# Recognising a helical face of hemerythrin

A helical surface that mixes nonpolar and charged side chains poses a double problem: a binder must cover the nonpolar groups while leaving nearby charges either paired or in water. The target here, hemerythrin from Propionivibrio, presents such a surface to a 64-residue minibinder. Every structure and outcome below is computed, and none rests on a binding measurement.

Target sequence: MDSDSVRPYVWRTDFELGIPLIDDQHRVLVKMINEAHHRLNGDPSAAEVSEIVNGLLSYADYHFETEERYAVEYGYDRAHGVAYAEHISEHRAFARDVADVARRLAAGERVETPALLTYLRRWLTDHILELDRRIGDFAGALD

Starting binder: MLSRRLRRRFERVFRELSEENPSAGEQVREFYEWYERKGYDDGDDGNPFATFALNDLPEYLAER

Predicted structure:
């Protein structure tokens, strides 16, 4: 059994892209997932889970818009149009997945909290190291 | 649209945070303004955005 949902989500130095605002927002997301791990340990109420999920969705959507704007400002969308489209698709898919969890909670459904936490941290880790890294490398090469 | 009461709470948090950490204050303000532009109709009480923006985000940003 993978028990990633019970371990602290630790900031890694290879998460840093070198874009200060984006790096700060990534740190906020890591802290949010750690707080979710702490608060949702045990038998959380539906209201507790809903509060965490909706806050995460709102901040993630905000963060995605910031990233997408920075990518355009750097010219990443023009230079690497296919990679940019893939990046957008991943943002939209994640937002849909988390919004679906939020809707199910609002309908009174129970959510498997350990699985949710595992999904969130795996998604964020892979997204930063694979997709966001490309934007960071592109921006760094513009110097 | 956020209520007048909620907006006053936000303005107080923004003002206080900006005096100690201008960068963190600016980021909280930008997130709040982004949320208003999205036009979400979440109501006043129990609004998860308000809880996060007023309580959690300032703390997370102040920590580095």
């Amino acid at each position: 059994m993978d028990s990633d949902s019970v371990r602290p989500y630790v900031w890694r130095t290879d998460f840093e892209l070198g874009i200060p605002l984006i790096d700060d927002q990534h740190r906020v997301l890591v802290k949010m997932i750690n707080e979710a791990h702490h608060r949702l340990n045990g038998d959380p109420s539906a209201a507790e889970v809903s509060e965490i999920v909706n806050g995460l969705l709102s901040y993630a959507d905000y963060h995605f818009e910031t990233e997408e704007r920075y990518a355009v400002e750097y010219g990443y969308d023009r230079a690497h149009g296919v990679a940019y489209a893939e990046h957008i698709s991943e943002h939209r898919a994640f937002a849909r997945d988390v919004a679906d969890v939020a809707r199910r909670l609002a309908a009174g459904e129970r959510v498997e909290t350990p699985a949710l936490l595992t999904y969130l941290r795996r998604w964020l880790t892979d997204h930063i190291l694979e997709l966001d890294r490309r934007i960071g490398d592109f921006a760094g090469a513009l110097d | 649209m956020l209520s007048r009461r909620l907006r006053r709470r936000f303005e107080r948090v923004f003002r206080e945070l900006s005096e100690e950490n201008p960068s963190a204050g600016e980021q909280v303000r930008e997130f709040y303004e982004w949320y208003e532009r999205k036009g979400y109709d979440d109501g006043d009480d129990g609004n998860p955005f308000a809880t996060f923006a007023l309580n959690d985000l300032p703390e997370y940003l102040a920590e580095r």

On the target, L21, V28, M32, Y59 and Y62 offer nonpolar surface, while D24, R27, K31, D61 and E65 carry charges. The binder meets them with its second and third helices. Each mutant is made from the current lead, initially the starting binder, and compared with it.

## The two contact helices

Introducing F31V+Y60A into the binder decreases its predicted affinity for the target. Binder F31, on helix 2, lies against target S58, Y59 and Y62, whereas valine reaches only Y62. On helix 3, alanine keeps the tyrosine's contacts with target V28 and K31 but loses M32 and a backbone hydrogen bond to K31. Reduced packing is a plausible cause, though neither mutation is isolated.

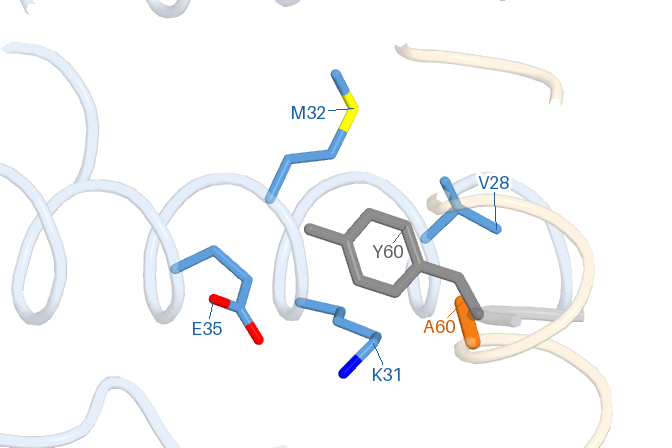
Y60A is shown near target V28, K31, M32 and E35, with the old side chain gray, the new one orange and target residues blue. Each close-up shows one of several predicted models, with close polar atoms joined by dashes; the text goes by what most predictions agree on, which may be fewer bonds.

By the model's reckoning, the Q27H+L61V mutant binds about as well as the current lead, which is retained. Binder Q27, on helix 2, touches target L21 and hydrogen-bonds to D24; histidine instead meets target D24 and Q25 and bonds to Y59. On helix 3, the shorter valine only grazes target V28, which leucine contacts. Gains and losses may cancel.

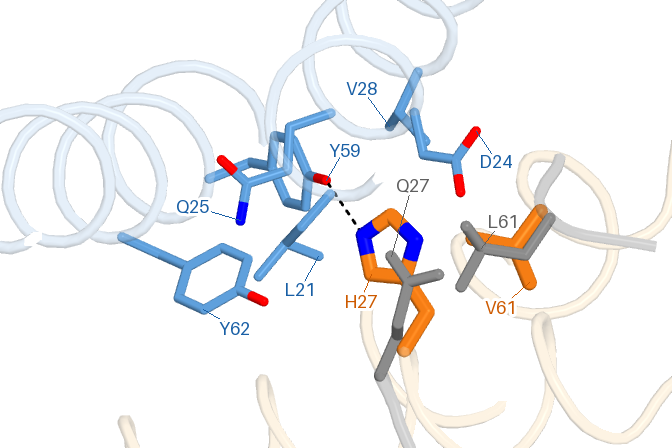
Q27H+L61V is shown with target L21, D24, Q25, V28 and Y59.

Under F31L+E63D, predicted affinity holds roughly steady, and the pair is not kept. Leucine gives up target S58 but still covers Y59 and Y62, suggesting that a ring is optional here. On helix 3, binder E63 forms a salt bridge with target K31, whereas aspartate makes a backbone hydrogen bond to it.

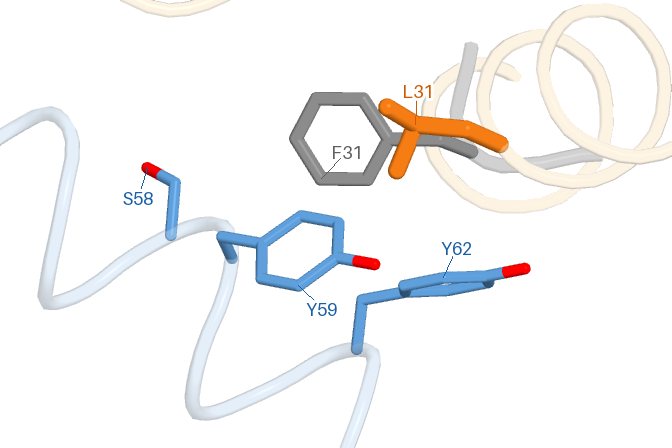
F31L is shown with target S58, Y59 and Y62.

The helix 2 mutation Q27R leaves predicted binding about as it is, and glutamine stays. Arginine preserves the contact with target L21 and replaces the hydrogen bond to D24 with a salt bridge. The cost of taking water from both charges may offset their attraction.

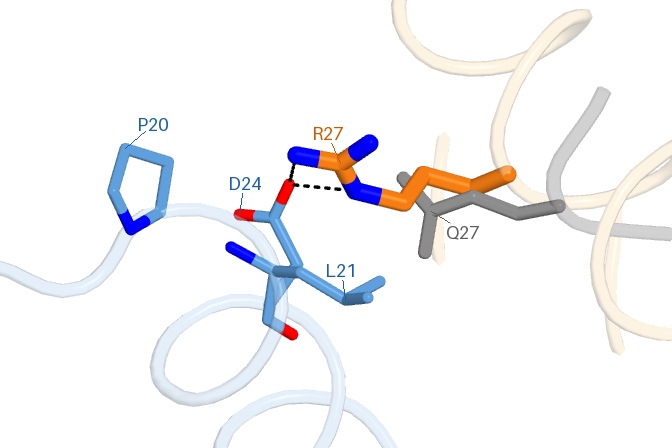
Q27R is shown with target P20, L21 and D24.

Introducing W34E+L57M sharply decreases predicted affinity. Binder W34, on helix 2, covers target S58, D61 and Y62 and hydrogen-bonds to E65, while binder L57, on helix 3, meets target V28 and Y59. The mutant cannot be placed reliably. A new carboxylate near the target's acids could be costly, as could the more flexible methionine.

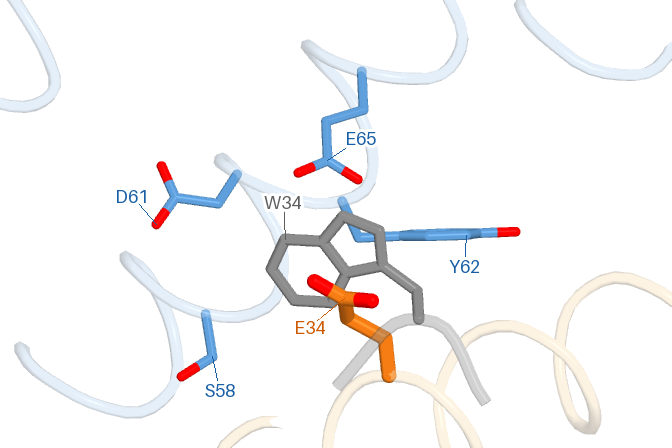
W34E is shown with target S58, D61, Y62 and E65.

The Y60R mutant is modelled as a weaker binder than the current lead. The tyrosine rests on target V28, K31 and M32, and no dependable arrangement emerges with arginine. A positive charge probably suits this nonpolar patch and its lysine less well than a neutral ring.

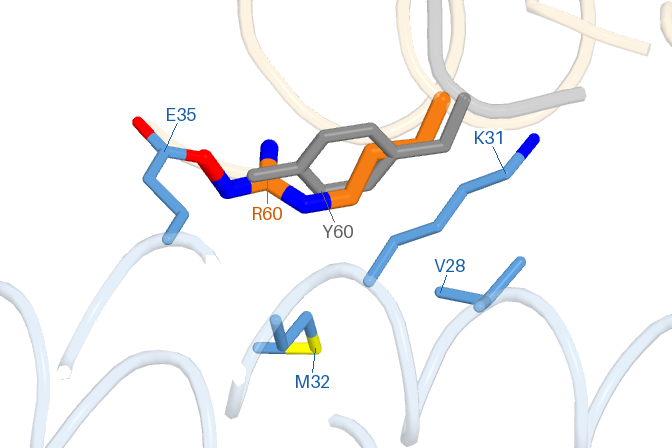
Y60R is shown with target V28, K31, M32 and E35.

Under T51D, computed affinity is essentially level, so the current lead stands. Binder T51, on helix 3, only brushes target E51, and aspartate makes no lasting contact. There seems to be little here to lose.

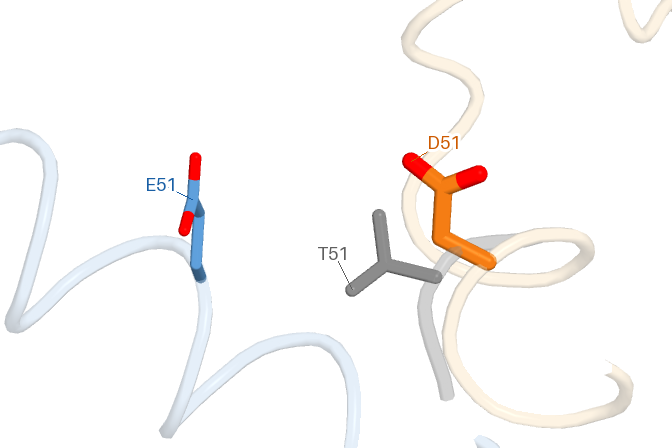
T51D is shown with target E51.

## Helix 2 and the acidic edge

The paired helix 2 mutations Q27Y+W34N greatly weaken predicted binding. The original residues engage target L21 and D24 at one end of the site and the Y62 region at the other. Asparagine offers far less surface than tryptophan, and tyrosine is bulkier than glutamine, but without a trustworthy structure the cause stays open.

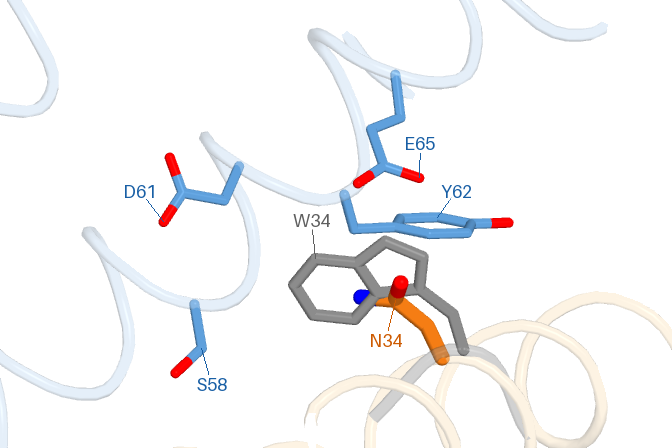
W34N, laid onto the earlier design's pose, is shown with target S58, D61, Y62 and E65.

Introducing W34F increases predicted affinity, and this mutant becomes the current lead. Phenylalanine keeps target D61 and Y62, releases S58, and touches E65 without a hydrogen bond. The binder shifts: its E30 reaches target Y62, and its Y35 and Y40 reach target S58, while its F52 leaves target M32 and Y59. The smaller ring may permit a better overall seating.

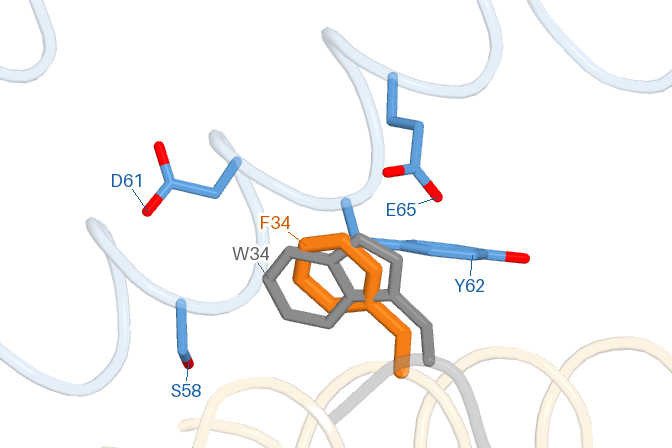
W34F is shown with target S58, D61, Y62 and E65.

## The binder's loops and their neighbours

By the model's reckoning, the R64H mutant binds more weakly than the current lead. In the shifted arrangement, the binder's terminal arginine touches target P20, hydrogen-bonds to its backbone and forms a salt bridge with target D24. Histidine instead lies against target R27 with a backbone hydrogen bond. Being shorter and mostly neutral, it presumably cannot replace the ion pair.

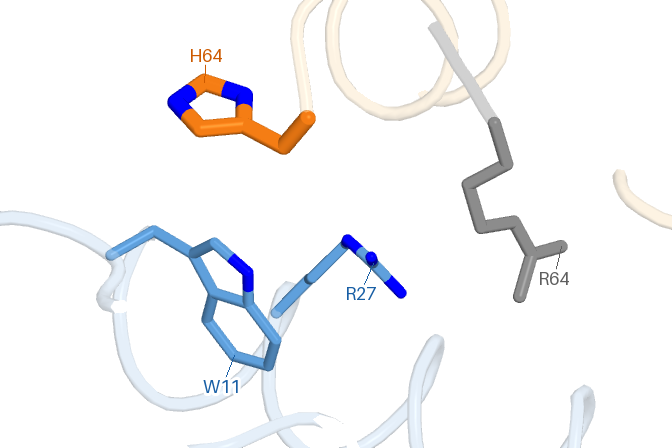
R64H is shown with target W11 and R27, the old binder laid onto the new pose.

Under F49Q+Y60E, predicted affinity falls steeply. Binder F49, early in helix 3, nestles among target M32, E35, R39, E51, I52 and G55, while binder Y60 now leans on target R27. The mutant's placement is uncertain. Exchanging both rings for polar chains probably sacrifices packing, in unknown shares.

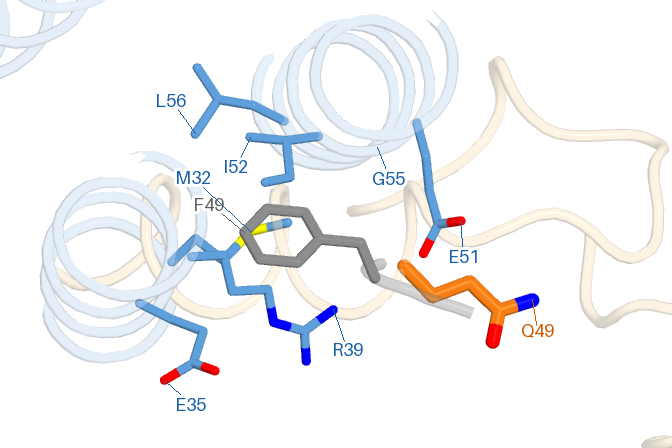
F49Q, laid onto the earlier design's pose, is shown with target M32, E35, R39, E51, I52 and G55.

The helix 2 mutation Y35F weakens predicted binding. Only a hydroxyl is removed, yet steady contact with target S58 disappears and the binder moves, its F49 sliding from target M32 and E35 toward N54 and S58. The hydroxyl may help set the binder's position, although it has no modelled hydrogen bond to the target in the current lead.

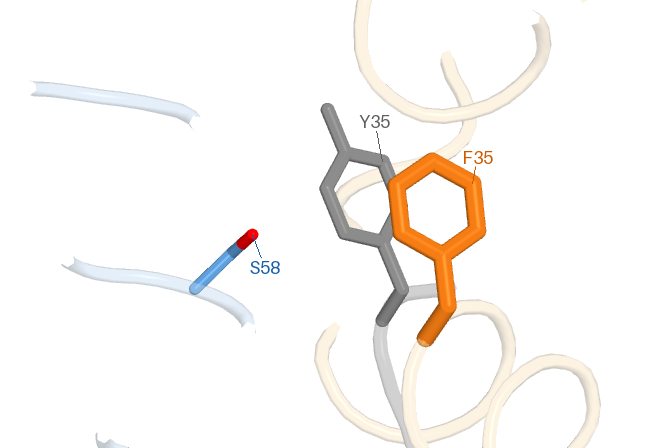
Y35F is shown with target S58.

Introducing Y40N+N47Y, both in the loop between the contact helices, lowers predicted affinity. Binder Y40 touches target S58 and hydrogen-bonds to D61, and asparagine holds neither. At binder position 47, tyrosine replaces a hydrogen bond to the backbone of target E51 with simple contact. The binder shifts, and either lost bond could contribute.

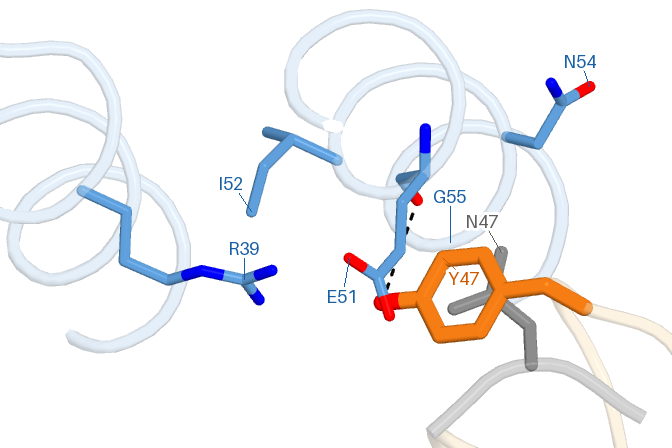
N47Y is shown with target R39, E51, I52, N54 and G55.

## The nonpolar centre and its charged flanks

The L54W mutant is computed to bind far more weakly than the current lead. Binder L54, on helix 3, fits against target V28 and Y59. Tryptophan yields no reliable complex, perhaps because its rigid indole is too large for that space.

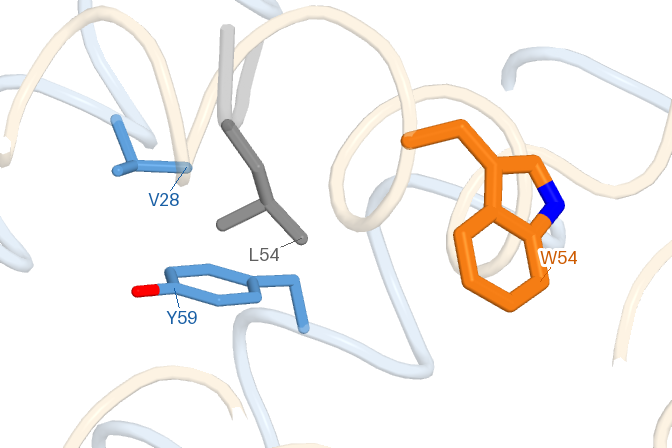
L54W, laid onto the earlier design's pose, is shown with target V28 and Y59.

Under A53D, predicted affinity drops sharply. Binder A53, also on helix 3, tucks against target V28, K31 and M32, and the mutant finds no convincing placement. Aspartate would likely crowd this spot and bury a charge, despite the nearby lysine.

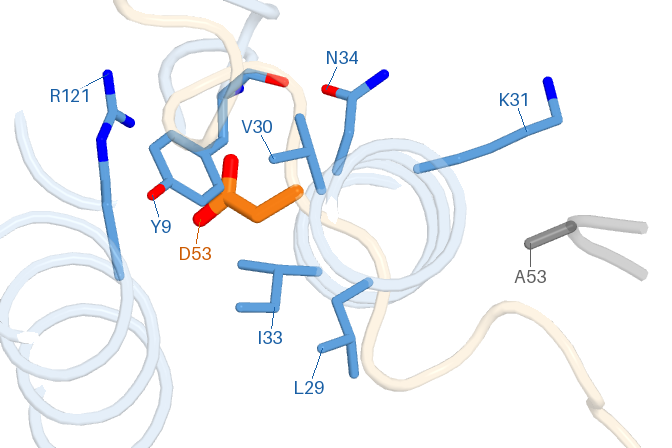
A53D, laid onto the earlier design's pose, is shown with target residues including L29, V30, K31, I33 and N34.

The double mutation F34D+F52W, spanning both helices, greatly strengthens predicted binding and is carried forward into the current lead. Tryptophan keeps the phenylalanine's contacts with target K31 and E35 and adds a backbone hydrogen bond to K31. Aspartate retains packing only with target Y62 and sits near the like charge of E65. Meanwhile binder K38 gains a salt bridge to target D61 and a hydrogen bond to its backbone. Neither mutation can be credited alone, but in this setting binder position 34 evidently needs no ring.

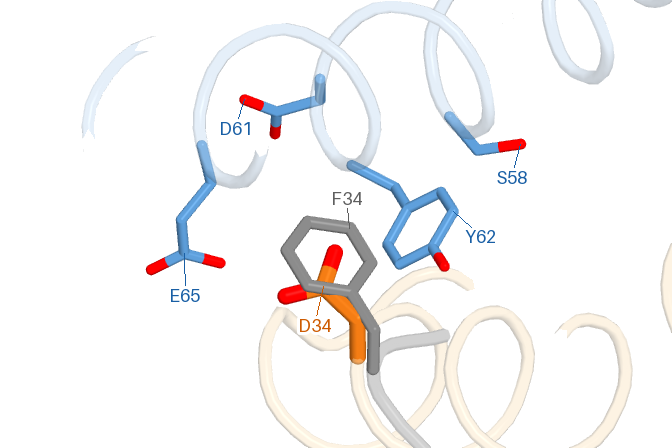
F34D is shown with target S58, D61, Y62 and E65.

Introducing D56N greatly decreases predicted affinity. Binder D56, on helix 3, lies against target K31 and forms a salt bridge with it; with asparagine, the complex is poorly defined. Since the side chains are similar in size, the lost charge is the likely cause.

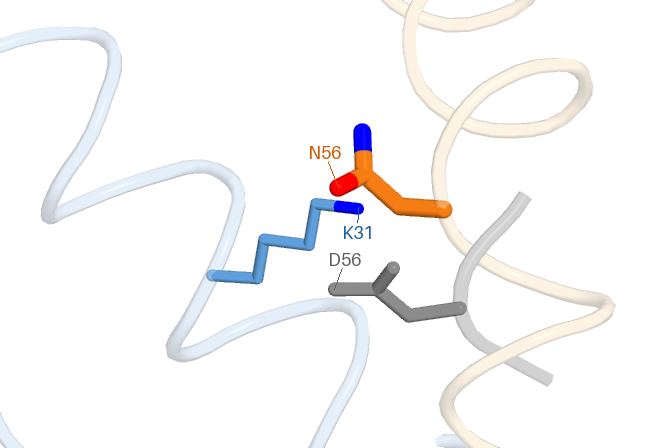
D56N, laid onto the earlier design's pose, is shown with target K31.

By the model's reckoning, the A53V mutant is a far weaker binder than the current lead. Valine keeps target M32 and adds Y59, but loses alanine's backbone hydrogen bond to target K31. Binder K38 also loses its hold on target D61, although new contacts form elsewhere. Together with A53D, this suggests that added bulk here disturbs the binder's seating.

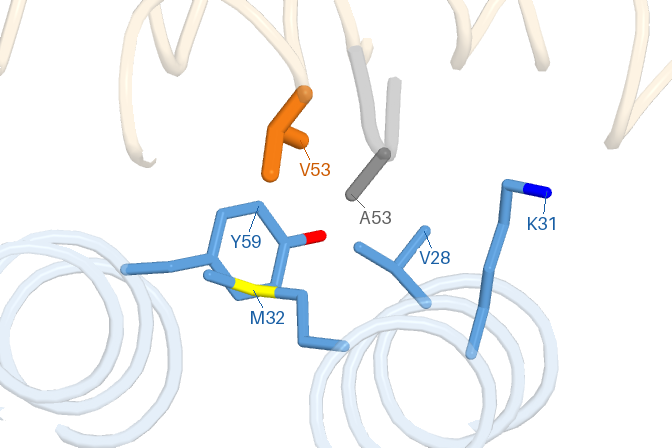
A53V is shown with target V28, K31, M32 and Y59.

## The interface as a whole

The best design carries W34D+F52W relative to the start, reached by way of W34F. Its interface is confidently modelled, and it is predicted to bind far better than the starting binder.

Final binder: MLSRRLRRRFERVFRELSEENPSAGEQVREFYEDYERKGYDDGDDGNPFATWALNDLPEYLAER

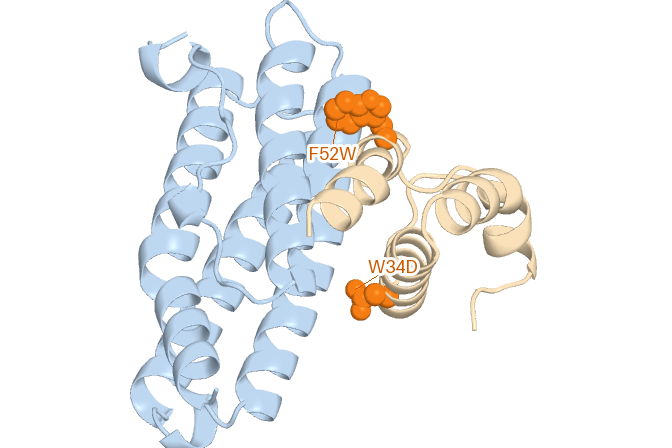
The final complex is shown with the target pale blue, the binder pale orange and side chains that differ from the start as orange spheres.

The predictions favor a closely fitted helix 3 over target V28, K31, M32 and Y59. On the binder, that means a small alanine at 53, a moderate nonpolar side chain such as leucine at 54, and a carboxylate at 56 to pair with target K31. They also favor tyrosine at 60. Aromatic residues at 49 and 52 belong to the preferred interface, though their evidence comes only from paired mutations.

Around this centre, the favored binder keeps Y35 against target S58, R64 paired with target D24, and loop hydrogen bonds from Y40 and N47. Binder K38 and R37 meet the target's acidic edge, though neither is tested by mutation. Binder position 34 appears to depend on context, while 27, 31 and 51 accept some substitutions. The changes to avoid are added bulk at 53 or 54, a charge at 53 or 60, loss of charge at 56 or 64, and removal of the hydroxyl at 35.